Designing a nanobody against a Cch helix-turn-helix protein

The target is a Cch helix-turn-helix domain-containing protein from Bacillota.

Target sequence: MKDLNLYAKELVDVVNYLMKKNQLVFSRNNKFIYVNTETIKSMLEKRNYDTVDGKLYLWRELEWIECAEDRFNKRIKIDGENMYAVVIKYSSYIILKRLYLE

Starting nanobody, numbered sequentially rather than by an antibody scheme: EVQLVESGGGLVQPGRSLTLSCAASGFTVSDYIMGWYRQAPGKQRELVAAIWDSVAYSADSVKGRFTISRDNAKNSIYLQMNSLRPEDTALYYCARFDDESIRRSYIVWGQGTQVTVSS

Predicted complex (target, then binder):
């Protein structure tokens, strides 16, 4: 049985780290947090309780992220430019923070 | 005026079920993240379950036993509590998350409803 605490804590820590660095990117309606795919994969490599893909699979399965069919990211458009991003639901971040870290 | 009114608490035996209700007024529940907190004697208030946009979350201590739901027509949320244990004894609060941004948040609380699980 996987320990959901580890997965939730890492999601929250990723967002908090990017917020501290003034590097958060939000959707126009503020419902989603966009994280460049390579950036988040690099960050997820640091904790070895699961593989990067295993972490993203669980986040997708629990609907903590929005993704295109059969992958963990989406093509999004920011300021006229396309990028591939992992799309974290803002509501998931807020709820998970309050469930596991408060 | 914003109000959250909890009901459905009571004294129940271990292993039984109970449903809590929270009627909201002054706002539309589907516009906010809504949740249930509880506070046992001598403990801090803890989030038990939350709901947004039909996706429900629950704390590990109640996962598989408690389910949050929302009825938009009645402007209400519910907490179905199954397989109740004495350690679930607490004052249960309905909560509205007021989260304008990551940096600006607070919680609007109801008055609470008591759940006591005892032989």
């Amino acid at each position: 049985m996987k320990d959901l605490n580890l997965y939730a804590k890492e999601l929250v820590d990723v967002v908090n780290y990017l917020m501290k660095k003034n590097q958060l990117v939000f959707s126009r309606n503020n419902k989603f947090i966009y994280v460049n795919t390579e950036t988040i994969k690099s960050m997820l490599e640091k904790r070895n309780y699961d593989t990067v893909d295993g972490k993203l699979y669980l986040w997708r399965e629990l609907e903590w992220i929005e993704c295109a069919e059969d992958r963990f990211n989406k093509r999004i458009k920011i300021d006229g430019e396309n990028m591939y991003a992992v799309v974290i639901k803002y509501s998931s971040y807020i709820i998970l923070k309050r469930l596991y870290l408060e | 005026e914003v109000q959250l009114v909890e009901s459905g608490g009571g004294l129940v035996q271990p292993g039984r079920s109970l449903t809590l209700s929270c009627a909201a007024s002054g706002f539309t529940v589907s516009d906010y993240i809504m949740g249930w907190y509880r506070q046992a004697p001598g403990k801090q208030r803890e989030l038990v379950a939350a709901i947004w946009d039909s996706v429900a979350y629950s704390a590990d201590s109640v996962k598989g036993r408690f389910t949050i739901s929302r009825d938009n027509a009645k402007n209400s949320i519910y907490l179905q509590m199954n397989s109740l244990r004495p350690e679930d004894t607490a004052l249960y609060y309905c909560a509205r998350f007021d989260d304008e941004s990551i940096r600006r948040s607070y919680i609007v609380w109801g008055q609470g409803t008591q759940v006591t699980v005892s032989s």

All structures and binding effects here are computed predictions, so experiments might show something different.

1. Problem: What do Trp52→Gly, Val55→Ile and Phe97→Leu do to the starting binder? Solution: The mutant ranks far higher and becomes the template, the design that receives the next mutations. Trp52 rested against target Ser91; glycine only grazes it, and binder Asp53 gains a hydrogen bond to it, perhaps because the CDR2 loop has more room. Ile55 remains peripheral, while Leu97 keeps target Arg98 but leaves Ile94.

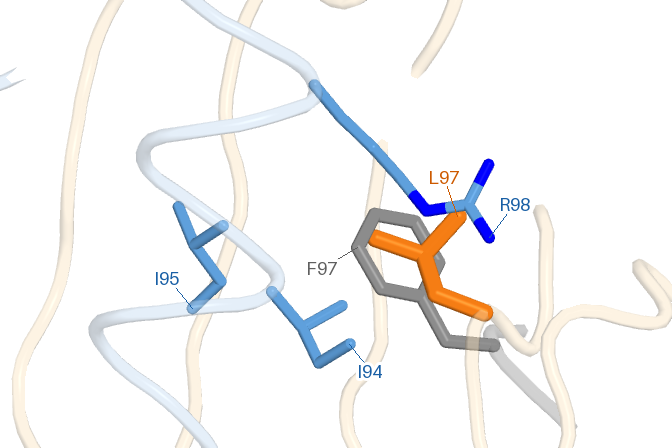
Phe97→Leu beside target Ile94, Ile95 and Arg98, with the old side chain gray, the new one orange and target residues blue. The close-ups each come from a single predicted structure, whose polar contacts are dashed; the text follows the consensus of the predictions, so the two can differ.

2. Problem: How do Ile33→Val, Tyr57→Leu, Ser105→Asp and Ile107→Asp fare? Solution: The predicted effect is positive, and all four enter the template. Asp107 turns a nonpolar contact with target Arg98 into a salt bridge, a plausible but unisolated contribution. Leu57 gives up target Trp64, Ser92 and Leu96, keeps Ile95 and reaches Leu99. Val33 preserves its contacts, and Asp105 has no stable partner.

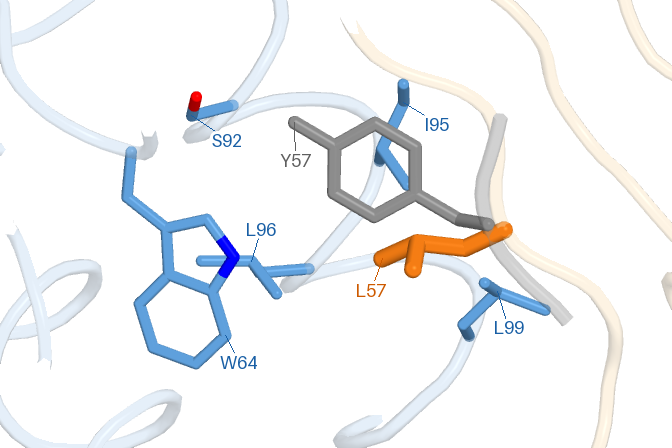
Tyr57→Leu among target Trp64, Ser92, Ile95, Leu96 and Leu99.

3. Problem: What follows from Gly52→Arg, Ser54→Val and Asp99→Leu? Solution: This mutant ranks far lower and cannot be placed reliably, so the template stays. Ser54 hydrogen-bonded to target Lys89, and Asp99 made polar links to target Tyr93 and Lys97. Hydrocarbon side chains cannot supply these, and arginine may crowd position 52.

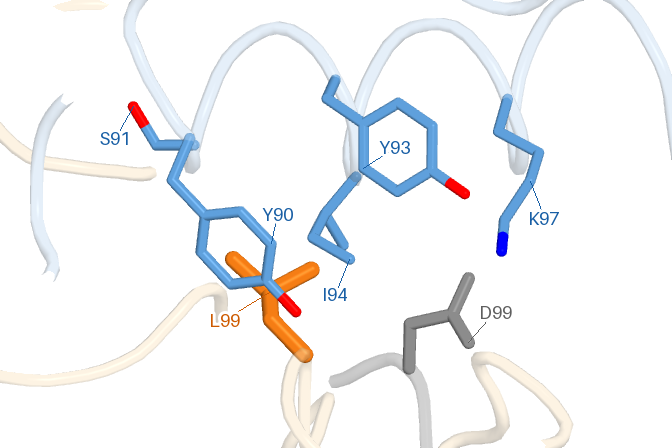
Asp99→Leu, overlaid on the template's pose near target Tyr93 and Lys97.

4. Problem: What about Ile55→Val, Leu97→Gly and Asp107→Ile? Solution: They are predicted to be very damaging, leaving the binding geometry uncertain. In the template, Ile55 lies against target Glu63, Ser92 and Ile95, while Leu97 and Asp107 both hold target Arg98. Removing packing and charge pairing together probably undermines that grip.

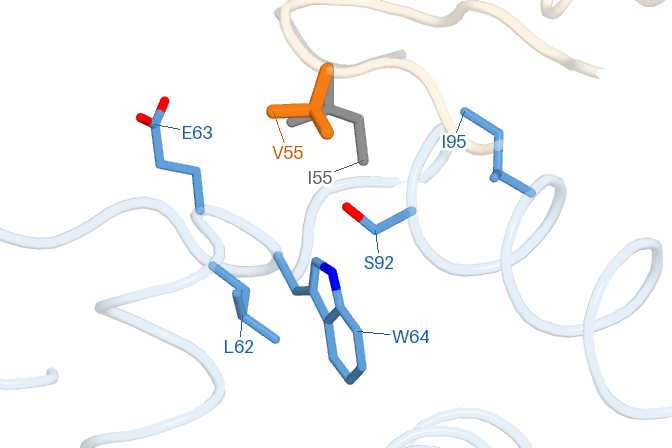
Ile55→Val, overlaid on the template's pose near target Glu63, Ser92 and Ile95.

5. Problem: How does the binder respond to Leu57→Val, Arg103→Thr and Asp105→Gly? Solution: The predicted effect is strongly negative, and the binder shifts. Val57 meets target Leu62 instead of Ile95 and Leu99. Arg103 engaged target Phe26, Tyr90 and the Asn30 backbone, whereas threonine merely brushes Tyr90, possibly for lack of reach. Position 105 stays unengaged.

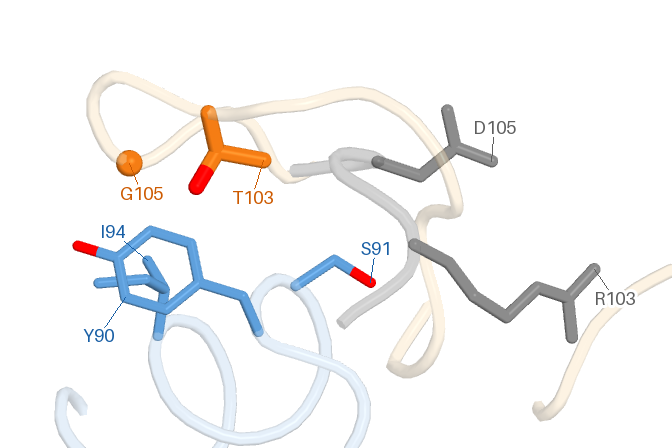
Arg103→Thr and Asp105→Gly near target Tyr90, Ser91 and Ile94, with the template overlaid on the new pose.

6. Problem: Where does a mutant with Gly52→His, Ile55→Val, Leu97→Phe and Asp107→Val rank? Solution: Far lower. His52 hydrogen-bonds to target Ser91, Val55 still meets target Ile95, and Phe97 keeps target Arg98. However, the binder moves, the Arg98 salt bridge disappears, and binder Val33 leaves target Ser91 and Ile95. The new contacts apparently cannot repay these losses.

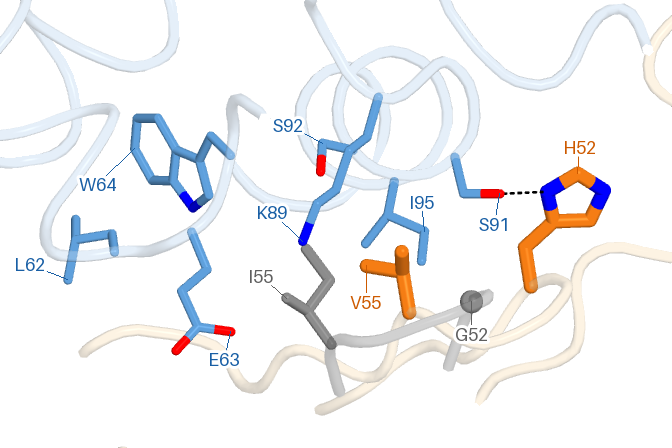
Ile55→Val and Gly52→His near target Glu63, Ser91, Ser92 and Ile95.

7. Problem: What is the effect of Asp31→Ser, Ser54→Tyr, Ser101→Gly and Arg103→Lys? Solution: They are expected to reduce affinity sharply. Positions 31 and 101 had only faint contacts. In a shifted pose, Tyr54 is away from target Lys89, and Lys103 retains none of arginine's contacts despite sharing its charge. No single mutation can be blamed.

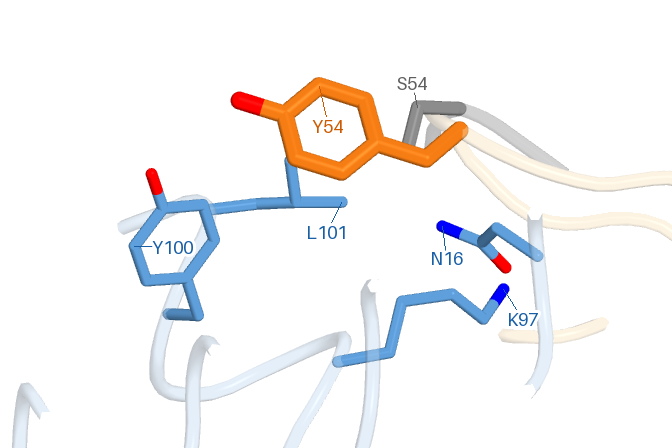
Ser54→Tyr near target Lys97 and Leu101, with the template overlaid on the new pose.

8. Problem: How do Ser30→Thr, Ser54→Phe and Ser58→Tyr compare with the template? Solution: The mutant ranks far lower. Phe54 exchanges a hydrogen bond to target Lys89 for packing against Phe32 and Lys89, and binder Asp98 stops packing against target Tyr90. Positions 30 and 58 make little contact before or after. These changes do not clearly explain so large a drop.

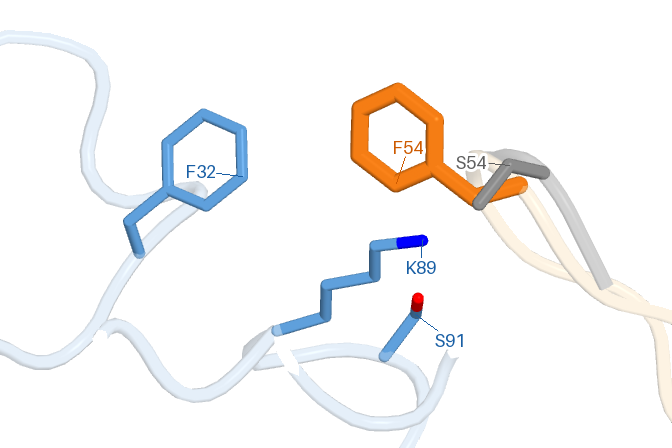
Ser54→Phe beside target Phe32, Lys89 and Ser91.

9. Problem: What happens with Leu57→Val, Ile102→Pro and Asp107→Ile? Solution: The predicted effect is negative. Val57 loses target Ile95, and Pro102 trades target Met19, Leu24 and Tyr93 for Asn30 and Tyr90. Ile107 touches target Arg98 without pairing with its charge. A new salt bridge from binder Asp105 to target Lys97 seems insufficient compensation.

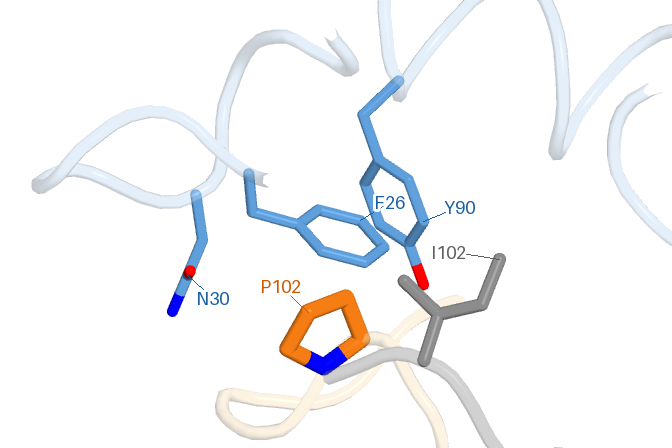
Ile102→Pro near target Phe26, Asn30 and Tyr90, with the template overlaid on the new pose.

10. Problem: What do Ser54→Tyr and Ser101→Tyr do together? Solution: They are expected to enhance affinity greatly, and both join the template. Tyr54 lies against target Lys31, Phe32 and Lys89, with a backbone hydrogen bond to Lys89. Where Ser101 only skimmed target Met19, tyrosine covers Met19, Leu24 and Phe26. The rings probably bury nonpolar surface that serine left exposed.

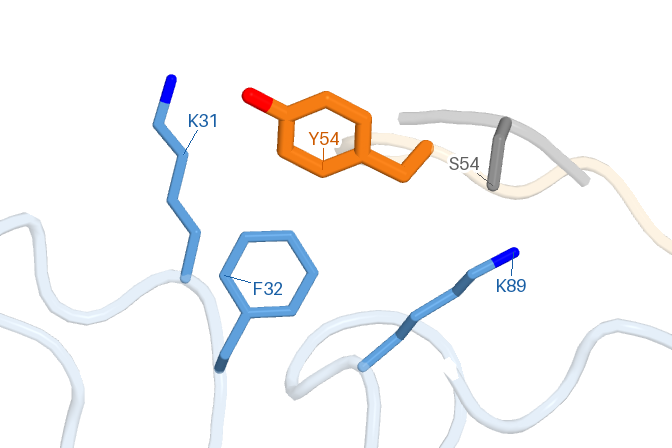
Ser54→Tyr beside target Lys31, Phe32 and Lys89.

11. Problem: How do Tyr101→Ser and Asp107→Ile affect this template? Solution: The pair is predicted to be very damaging. Serine uncovers the target's Met19, Leu24 and Phe26 patch, and isoleucine replaces the salt bridge to target Arg98 with simple packing. Tyr54 is still present, so it cannot sustain the ranking by itself.

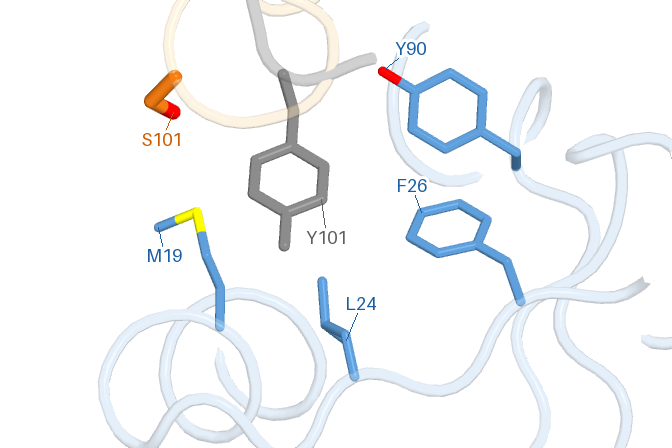
Tyr101→Ser beside target Met19, Leu24 and Phe26.

12. Problem: What comes of Ala50→Ser, Asp53→Arg and Ser58→Arg? Solution: The mutant ranks far lower, with no dependable placement. Ala50 sat against target Ile95, Asp53 formed a salt bridge with target Lys31, and Ser58 was marginal. Arg53 may repel that lysine, and polar Ser50 may suit the isoleucine poorly.

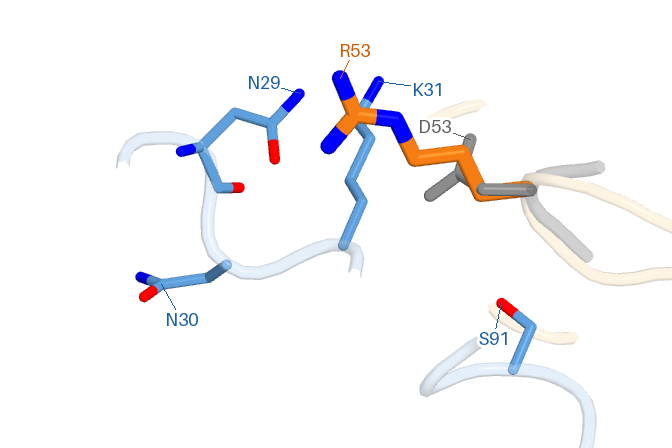
Asp53→Arg, overlaid on the template's pose near target Lys31 and Ser91.

13. Problem: And Gly52→His, Tyr54→Ser, Tyr101→Ser and Ile102→Pro? Solution: The predicted effect is strongly negative, and no trustworthy complex emerges. Both tyrosine rings are gone, as is the isoleucine that met target Phe26, Asn30 and Tyr90. Lost packing in CDR2 and CDR3 is a likely cause, perhaps compounded by bulk at 52.

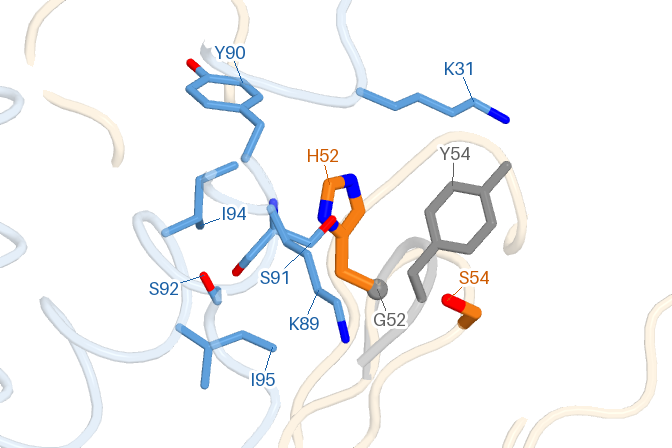
Tyr54→Ser and Gly52→His, overlaid on the template's pose near target Lys31, Lys89 and Ser91.

14. Problem: Where do Tyr54→Gly and Glu100→Leu leave the binder? Solution: It ranks lower. Gly54 keeps the backbone hydrogen bond to target Lys89 but loses the ring's packing. Glu100 hardly reached target Lys97, and leucine finds no lasting partner, so the missing ring is the likelier cause.

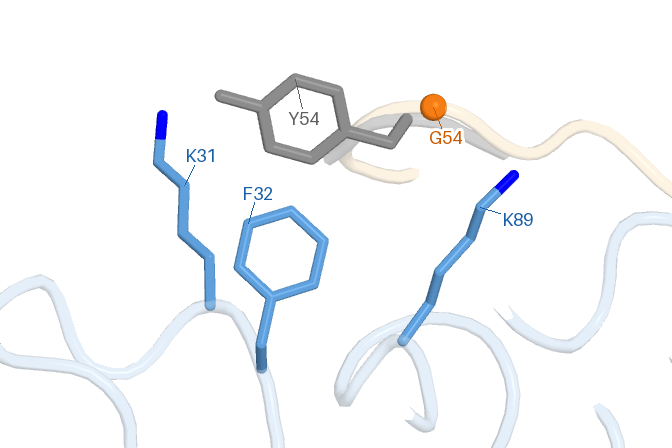
Tyr54→Gly beside target Lys31, Phe32 and Lys89.

15. Problem: What is predicted for Asp53→Gln and Ser58→Met? Solution: A strongly negative effect, with the binder's position unresolved. Neutral glutamine cannot reproduce the salt bridge to target Lys31. Yet Ser58, which only grazes target Leu99, also changes here, as in mutant 12, so the aspartate's importance remains an inference.

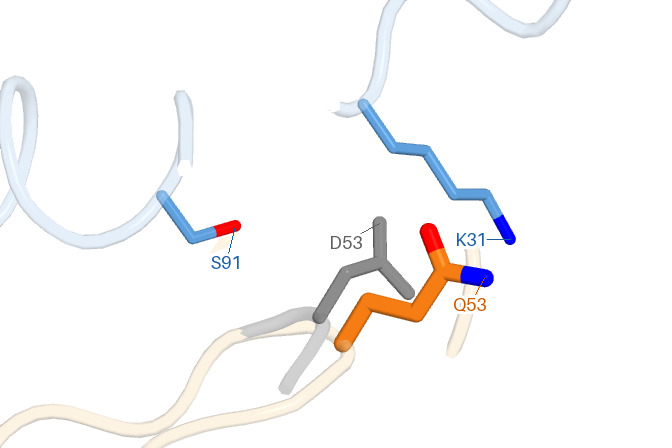
Asp53→Gln, overlaid on the template's pose near target Lys31 and Ser91.

16. Problem: How do Ser58→Tyr, Ala59→Ser, Asp98→Tyr and Asp107→Thr fare? Solution: They are expected to reduce affinity greatly. Target Arg98 loses both its backbone hydrogen bond with binder Asp98 and its salt bridge with Asp107, which may explain the fall. Positions 58 and 59 stay at the fringe of target Leu99.

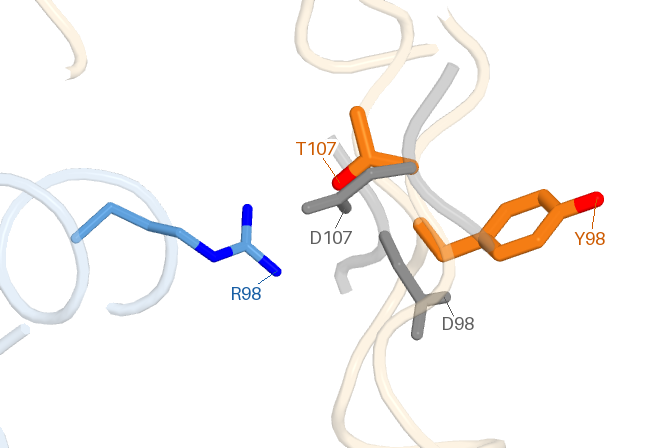
Asp98→Tyr and Asp107→Thr around target Arg98.

17. Problem: What results from Tyr54→Asp and Tyr101→Trp? Solution: This mutant ranks far lower. Asp54 gains a salt bridge to target Lys89 but gives up the ring's packing and approaches target Glu63 and Glu66, which probably repel it. Although larger than tyrosine, Trp101 contacts only target Met19, losing Leu24 and Phe26.

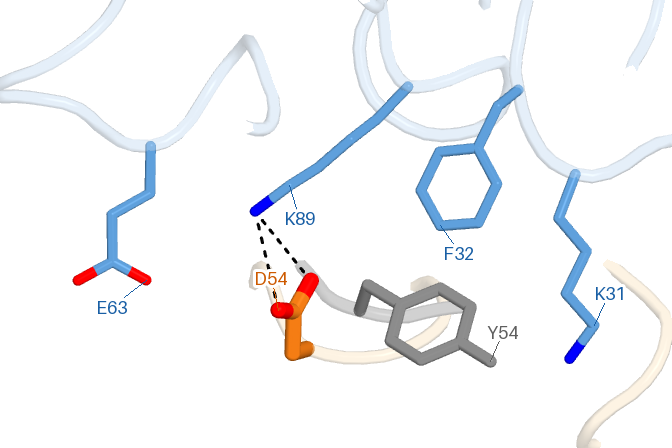
Tyr54→Asp among target Lys31, Phe32, Glu63 and Lys89.

The best design is mutant 10, which ranks far above the start and has a confidently predicted interface. It carries Ile33→Val, Trp52→Gly, Ser54→Tyr, Val55→Ile, Tyr57→Leu, Phe97→Leu, Ser101→Tyr, Ser105→Asp and Ile107→Asp.

Final sequence: EVQLVESGGGLVQPGRSLTLSCAASGFTVSDYVMGWYRQAPGKQRELVAAIGDYIALSADSVKGRFTISRDNAKNSIYLQMNSLRPEDTALYYCARLDDEYIRRDYDVWGQGTQVTVSS

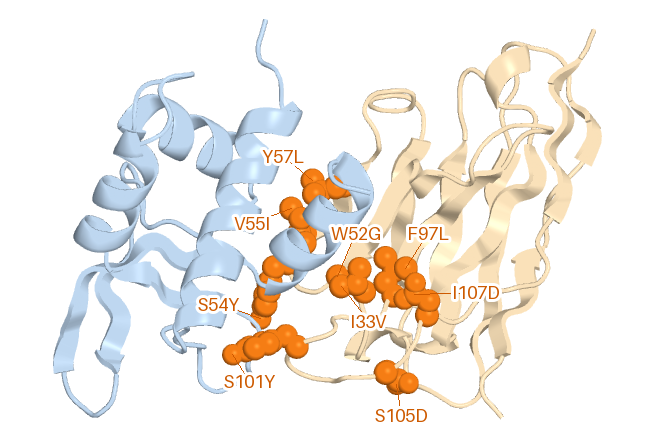
The final complex, with the target pale blue, the binder pale orange and side chains that differ from the start as orange spheres.

The predictions favor a binder that lines the target helix from Ser91 to Leu99 with aliphatic side chains: binder Val33, Leu47, Ala50, Ile55, Leu57 and Leu97, with glycine at 52. They also favor tyrosine at 54, against target Lys31, Phe32 and Lys89, and at 101, against target Met19, Leu24 and Phe26, with binder Ile102 alongside. Aspartates at binder positions 53 and 107 pair with target Lys31 and Arg98, respectively.

Changes to avoid, by these predictions, are bulk at binder position 52, valine at 57, an acid at 54, replacing Tyr101, and removing either paired aspartate. Every mutant that replaces Ser58 or Arg103 also ranks far lower. Because mutations always come in groups, each single-position preference is an inference.